Biochemist: This site is crowded with arginine and lysine, with a histidine and an alanine among them. How does a binder accommodate so much positive charge and still pack closely? The target is an archaeal LexA repressor DNA-binding domain-containing protein, possibly just one domain of it, and its partner is a 75-residue minibinder.

Target: MDREDKLKEKAREVIENGDRPSARLLAEKMGWSKADIHRCLNILERRGEIKSYRKEVMKGEKMRMIGLNR

Starting binder: SLEKLEKEIRLTKKLLKDVEKEFGPKYIPVAKKILAAGYAGAKAEAEKIKRETGLDDDNIDVILFMVLDVLEDIN

Predicted starting complex, target first:
């Protein structure tokens, strides 16, 4: 299983647990660098497997959020 | 305030160190330009850099998101 697939599966696990997957949360759970997370998310989004957007989670804070396409 | 300025310096220094480690020193100007463009201009600046340089578009896109994270944390 390549790195992008591992990240996608972790995002699915987060969603199934009732949480909202963000790049920051996924980096924390995977133990990956910010660069590696964004690289893998970009690859998944380019492949049409996810979509991402920036959403204000707290006043004055926005995060890259992830939605699974399937 | 001095506290806000100190935070901005610390986060910027870490960003540039991370960019250099991951992509090499030739990408430092990319991060600096996107950071200077601010949150509203960052995407347009990244696209401009892709058109004007022979640098890897995928690397520029990763750096864009890394810079956006810093811009949000500074505020």
């Amino acid at each position: 299983m390549d790195r992008e697939d591992k990240l996608k599966e972790k995002a699915r696990e987060v969603i199934e647990n009732g949480d909202r997957p963000s790049a920051r949360l996924l980096a924390e759970k995977m133990g990956w660098s910010k660069a590696d997370i964004h690289r893998c998310l970009n690859i998944l989004e380019r492949r049409g497997e996810i979509k991402s957007y920036r959403k204000e989670v707290m006043k004055g804070e926005k995060m890259r959020m992830i939605g699974l396409n399937r | 305030s001095l506290e806000k300025l100190e935070k901005e310096i610390r986060l910027t220094k870490k960003l540039l160190k991370d960019v250099e480690k991951e992509f090499g020193p030739k990408y430092i100007p990319v991060a600096k330009k996107i950071l200077a463009a601010g949150y509203a201009g960052a995407k347009a600046e990244a696209e401009k850099i892709k058109r004007e340089t022979g640098l890897d578009d995928d690397n520029i896109d990763v750096i864009l998101f890394m810079v956006l994270d810093v811009l949000e944390d500074i505020n």

Structural biologist: Each mutant is compared with the reference, the best design so far. Every verdict on binding comes from a computed assessment of a modelled structure, and nothing is measured.

Biochemist: Binder Ile34, in helix 2, has no steady target contact. What does I34L do?

Structural biologist: Predicted binding is essentially unchanged. Leucine makes no steady contact either, and the starting design remains the reference.

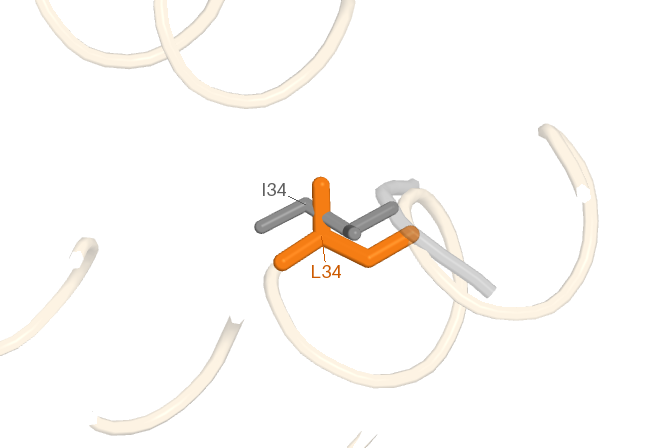
I34L, with no target residue near enough to draw; close-ups show old side chains in gray, new ones in orange and target residues in blue. Throughout, dashed lines are the polar contacts of just the one model drawn; the discussion ignores those that don't recur across predictions.

Biochemist: What about L68R with D73E? Leu68, in binder helix 4, rests against target Arg54, and loop residue Asp73 forms a salt bridge with target Arg24.

Structural biologist: Predicted binding is much weaker, and the binder has no reliable placement. Arginine beside target Arg54 may be repelled, but either substitution could be responsible.

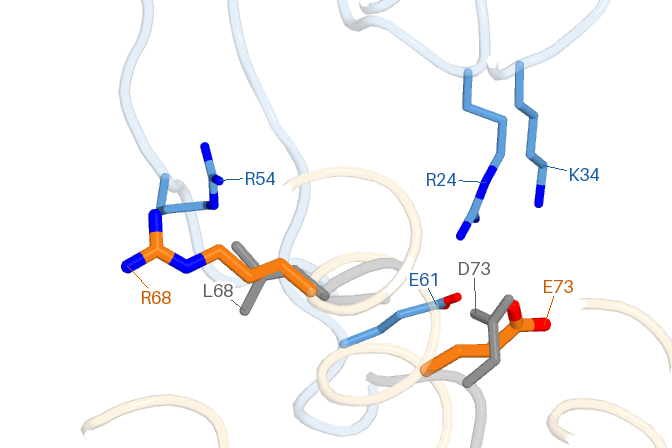
L68R and D73E with target Arg24, Lys34, Arg54 and Glu61.

Biochemist: And Y39Q with D69G? Tyr39, in binder helix 3, hydrogen-bonds to target Arg54 and touches Lys62. Asp69, in helix 4, hydrogen-bonds to target His38 and pairs with Arg54.

Structural biologist: Together they are expected to reduce affinity greatly, and no convincing complex emerges. Removing both partners of target Arg54 is a plausible cause.

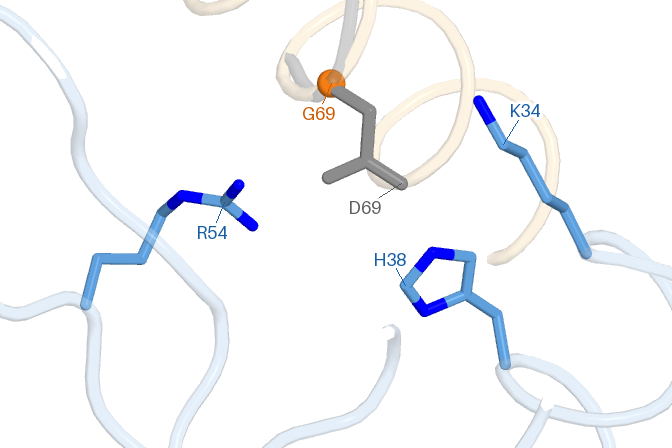
D69G overlaid on the reference pose, with target Lys34, His38 and Arg54.

Biochemist: In binder helix 4, Phe65 lies against target His38, Asn42 and Arg64, and Met66 against target Ala35. How do F65L and M66Y fare?

Structural biologist: Predicted binding is sharply reduced, leaving the arrangement uncertain. Tyrosine may fit poorly against target Ala35, though its effect cannot be separated from leucine's.

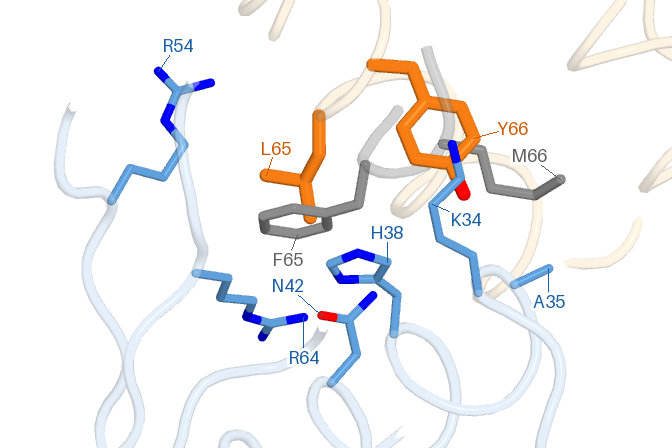
F65L and M66Y with target Ala35, His38, Asn42 and Arg64.

Biochemist: Suppose binder Tyr39 and Asp69, both partners of target Arg54, trade side chains through Y39D and D69Y?

Structural biologist: Predicted binding is far weaker, with no dependable pose. The composition is identical, which suggests that the location of the carboxylate or ring matters.

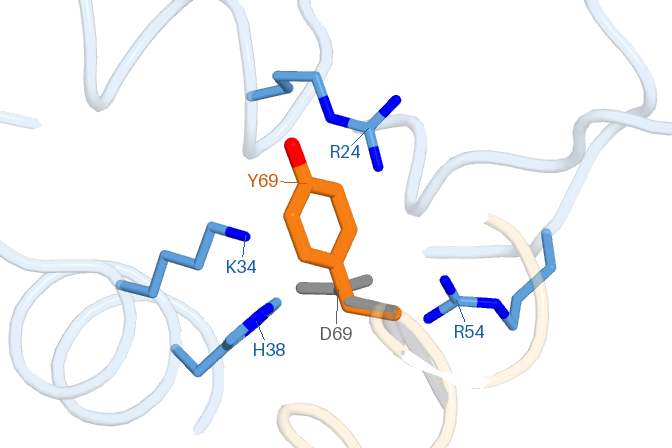
D69Y overlaid on the reference pose, with target Arg24, Lys34, His38 and Arg54.

Biochemist: I28V shortens a residue in binder helix 2 that lacks steady target contact. What happens?

Structural biologist: Expected affinity stays about level. Valine also sits out of contact, so the missing methyl group probably matters little.

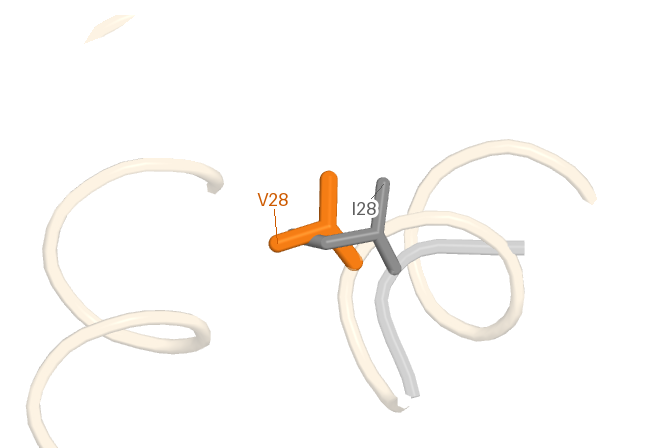
I28V, with no target residue close enough to show.

Biochemist: In binder helix 4, Asp61 only grazes target Asn42, while Val62 nestles against target Ala35, His38 and Arg39. What of D61N with V62A?

Structural biologist: Predicted binding is greatly reduced, and new contacts cannot be assigned. Alanine may leave a packing gap, but a negative charge also disappears.

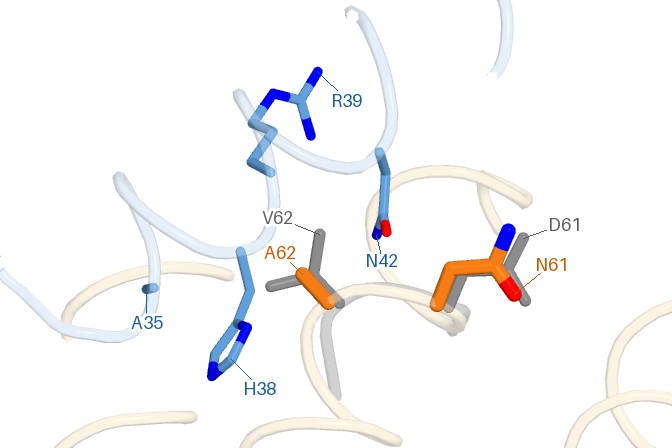
D61N and V62A with target Ala35, His38, Arg39 and Asn42.

Biochemist: D58N and E72Q turn acids into amides. Asp58, in binder helix 4, pairs with target Arg46; loop residue Glu72 pairs with target Arg54 and touches Lys62. What follows?

Structural biologist: Predicted binding is about unchanged, so neither is kept. Both salt bridges become hydrogen bonds. Binder Gln72 also touches target Glu61 and Lys62 and bonds to the backbone of Lys62 and Met63, perhaps offsetting the lost charge.

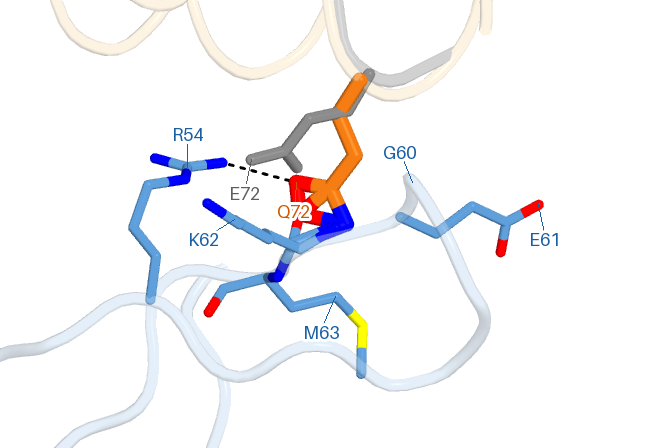
E72Q with target Arg54, Glu61, Lys62 and Met63.

Biochemist: Glu22, in binder helix 1, touches target Ala35 and pairs with Arg39, but lies near the like-charged Asp36. How about E22I, plus D61N at the glancing contact with target Asn42?

Structural biologist: This pair is expected to reduce affinity, and its docking is uncertain. Losing two acids near a basic surface may outweigh any relief from repulsion.

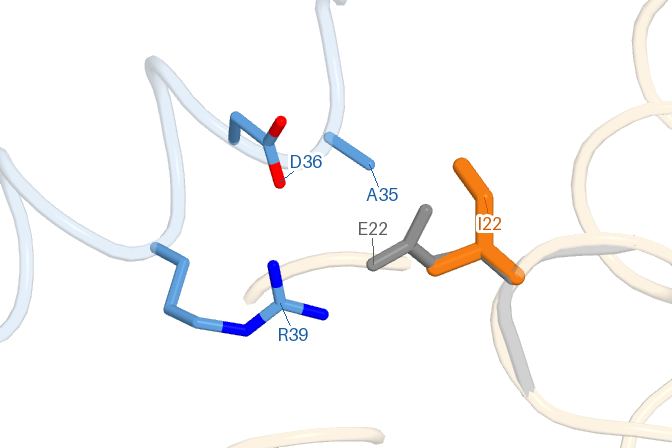
E22I overlaid on the reference pose, with target Ala35, Asp36 and Arg39.

Biochemist: E20R reverses a charge in binder helix 1, where Glu20 has no steady target partner. Does that register?

Structural biologist: Predicted binding is much the same. Arginine finds no partner either, and the reference is still the starting design.

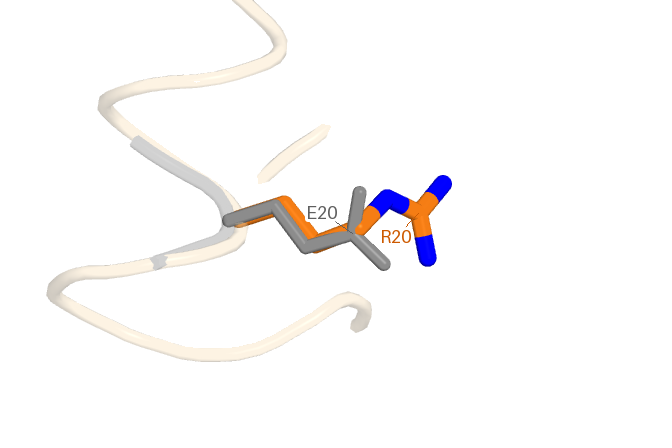
E20R, with no target residue within drawing range.

Biochemist: What does F65Q do, replacing the binder's ring against target His38, Asn42 and Arg64?

Structural biologist: Predicted binding is much stronger, and this mutant becomes the reference. Binder Gln65 still packs against target His38 and Arg64, and hydrogen-bonds to Arg54 through both its side chain and its backbone. An amide probably suits these polar surroundings better than a phenyl ring.

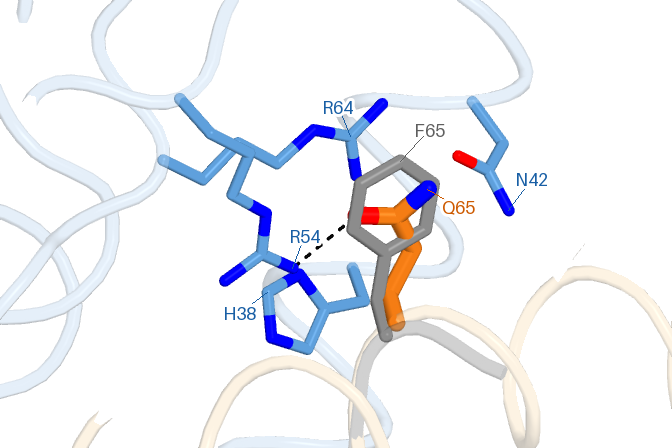
F65Q with target His38, Asn42, Arg54 and Arg64.

Biochemist: And K14E with E72Y? Lys14, in binder helix 1, has no steady target contact. Binder Glu72 now touches target Lys62, pairs with Arg54 and bonds to the Met63 backbone.

Structural biologist: Predicted binding is improved, so both join F65Q in the reference. Binder Tyr72 lies against target Gly60 and Glu61, while binder Asp73 trades its salt bridge with target Arg24 for a backbone-to-backbone hydrogen bond with Gly60. That fit may explain the gain, although K14E could contribute through overall charge.

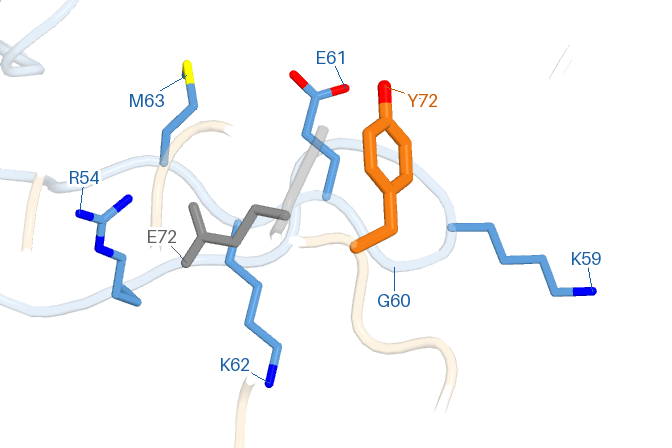
E72Y with target Arg54, Gly60, Glu61 and Lys62.

Biochemist: How does D61N combine with M66K? The old binder residues brush target Asn42 and pack against Ala35, respectively.

Structural biologist: Predicted binding is far weaker, without a trustworthy pose. Lysine plausibly suits neither a nonpolar contact nor a basic neighborhood, but its effect is not isolated.

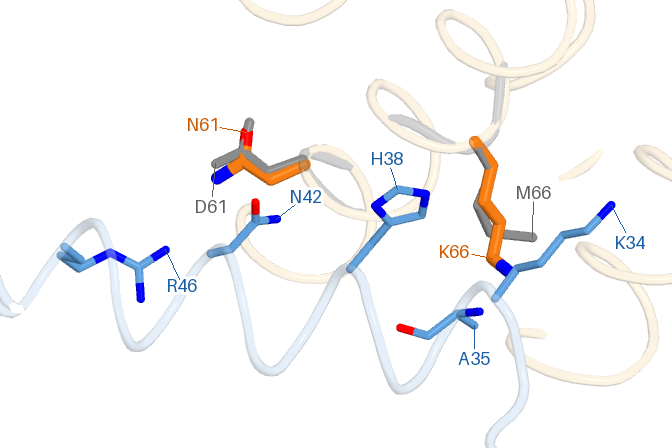
D61N and M66K overlaid on the reference pose, with target Lys34, Ala35, His38 and Asn42.

Biochemist: V62F enlarges the binder residue against target Ala35, His38 and Arg39. What is the result?

Structural biologist: It is expected to reduce affinity sharply. No clear binding mode remains, probably because the ring is too bulky for valine's space.

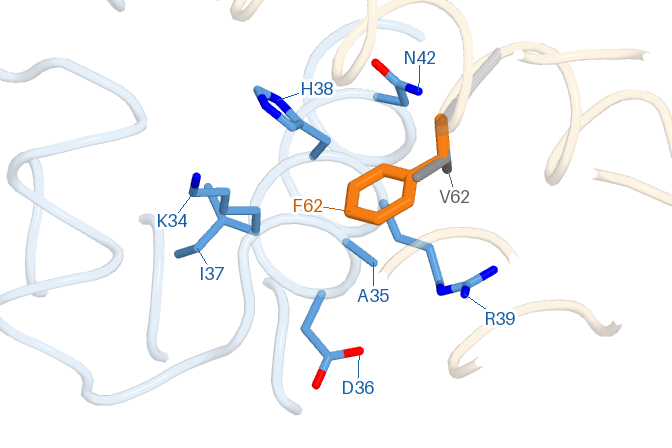
V62F overlaid on the reference pose, with target Ala35, His38 and Arg39.

Biochemist: What about Q65G with Y72E? Binder Gln65 engages target His38, Arg54 and Arg64, and binder Tyr72 covers target Gly60 and Glu61.

Structural biologist: Predicted binding is greatly reduced. Glycine keeps only its backbone bond to target Arg54. Binder Glu72 regains its earlier contacts, and both it and Asp73 pair with target Arg24, while the bond to target Gly60 disappears. The added salt bridges apparently cannot replace what is lost, and glycine may also loosen the helix.

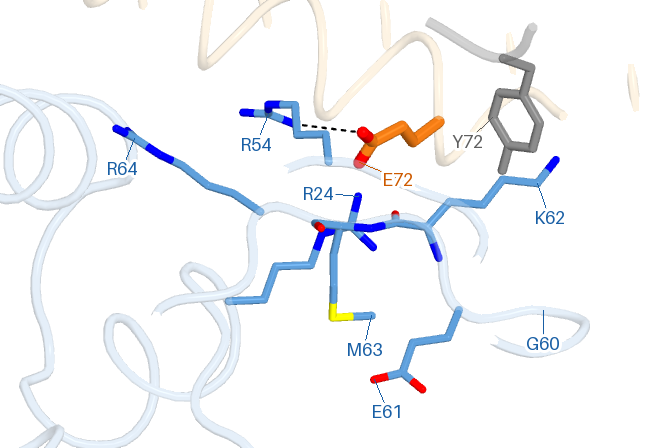
Y72E with target Arg24, Arg54, Gly60, Lys62 and Met63.

Biochemist: And Q65A alone, trimming the side chain that meets target His38, Arg54 and Arg64?

Structural biologist: Here predicted binding is weaker. Alanine retains contact with target His38 and its own backbone bond to Arg54, but loses the side-chain hydrogen bond and the Arg64 contact. Glutamine therefore seems to offer more than removal of the ring.

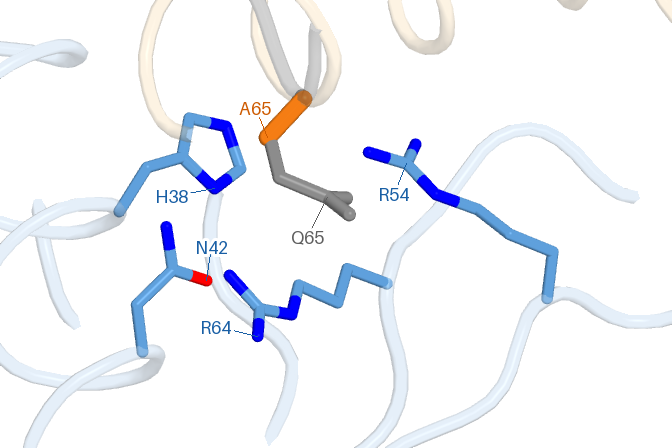
Q65A with target His38, Asn42, Arg54 and Arg64.

Biochemist: In this reference, binder Glu22 touches target Ala35 near Asp36, and binder Tyr39 leans on target Lys62. What do E22F and Y39Q give?

Structural biologist: Much weaker predicted binding, with no settled placement. Lost charge, added bulk or lost aromatic packing could each contribute; the contacts do not distinguish them.

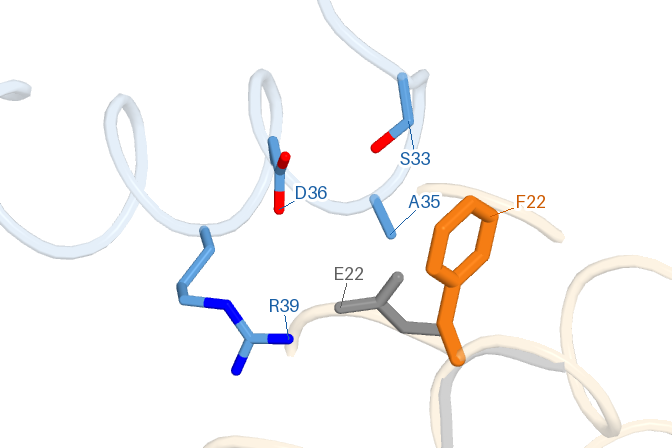
E22F overlaid on the reference pose, with target Ser33, Ala35, Asp36 and Arg39.

Biochemist: What happens with M66A, which shortens the binder's side chain against target Ala35?

Structural biologist: Predicted binding is severely reduced, and the complex becomes uncertain. Methionine's flexible, nonpolar reach seems important, consistent with the paired tyrosine and lysine mutants.

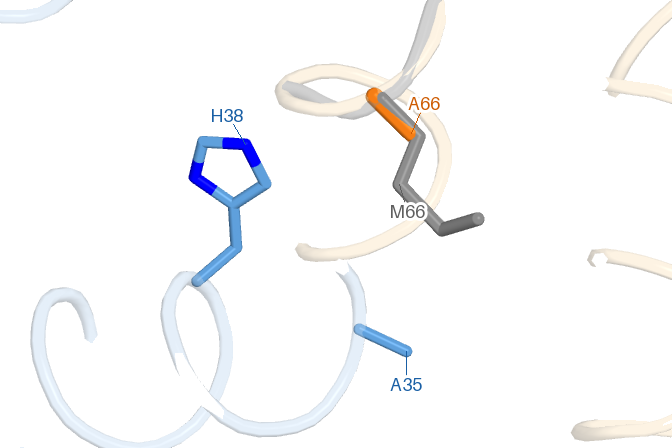
M66A overlaid on the reference pose, with target Ala35 and His38.

Biochemist: Which design comes out best overall?

Structural biologist: The one carrying K14E, F65Q and E72Y, whose predicted binding is much stronger than the starting design's.

Final binder: SLEKLEKEIRLTKELLKDVEKEFGPKYIPVAKKILAAGYAGAKAEAEKIKRETGLDDDNIDVILQMVLDVLYDIN

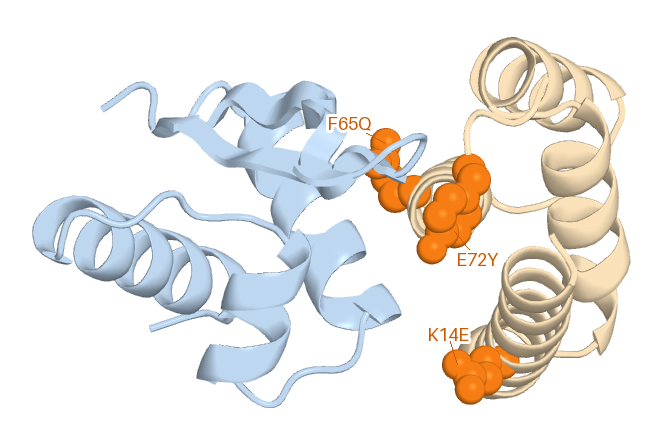
The final complex, with the target pale blue, the binder pale orange and side chains that differ from the start as orange spheres.

Biochemist: So what does this target want from a binder?

Structural biologist: The predictions favor a helix 4 that combines fitted nonpolar packing with hydrogen bonding. On the binder, that means compact Val62 and flexible Met66 against target Ala35, with the Gln65 amide and Asp69 carboxylate facing target His38 and Arg54. They also favor binder Tyr72 against target Gly60 and Glu61, and retaining binder Glu22, Tyr39 and Leu68. The evidence is firmest at positions 62, 65 and 66, since the others change only in pairs.

They disfavor a bulky ring at binder position 62, truncation at 65 or 66 and, less certainly, new positive charges at the interface. Even on this basic surface, extra salt bridges do not guarantee stronger predicted binding; side-chain fit and well-placed hydrogen bonds appear to matter at least as much.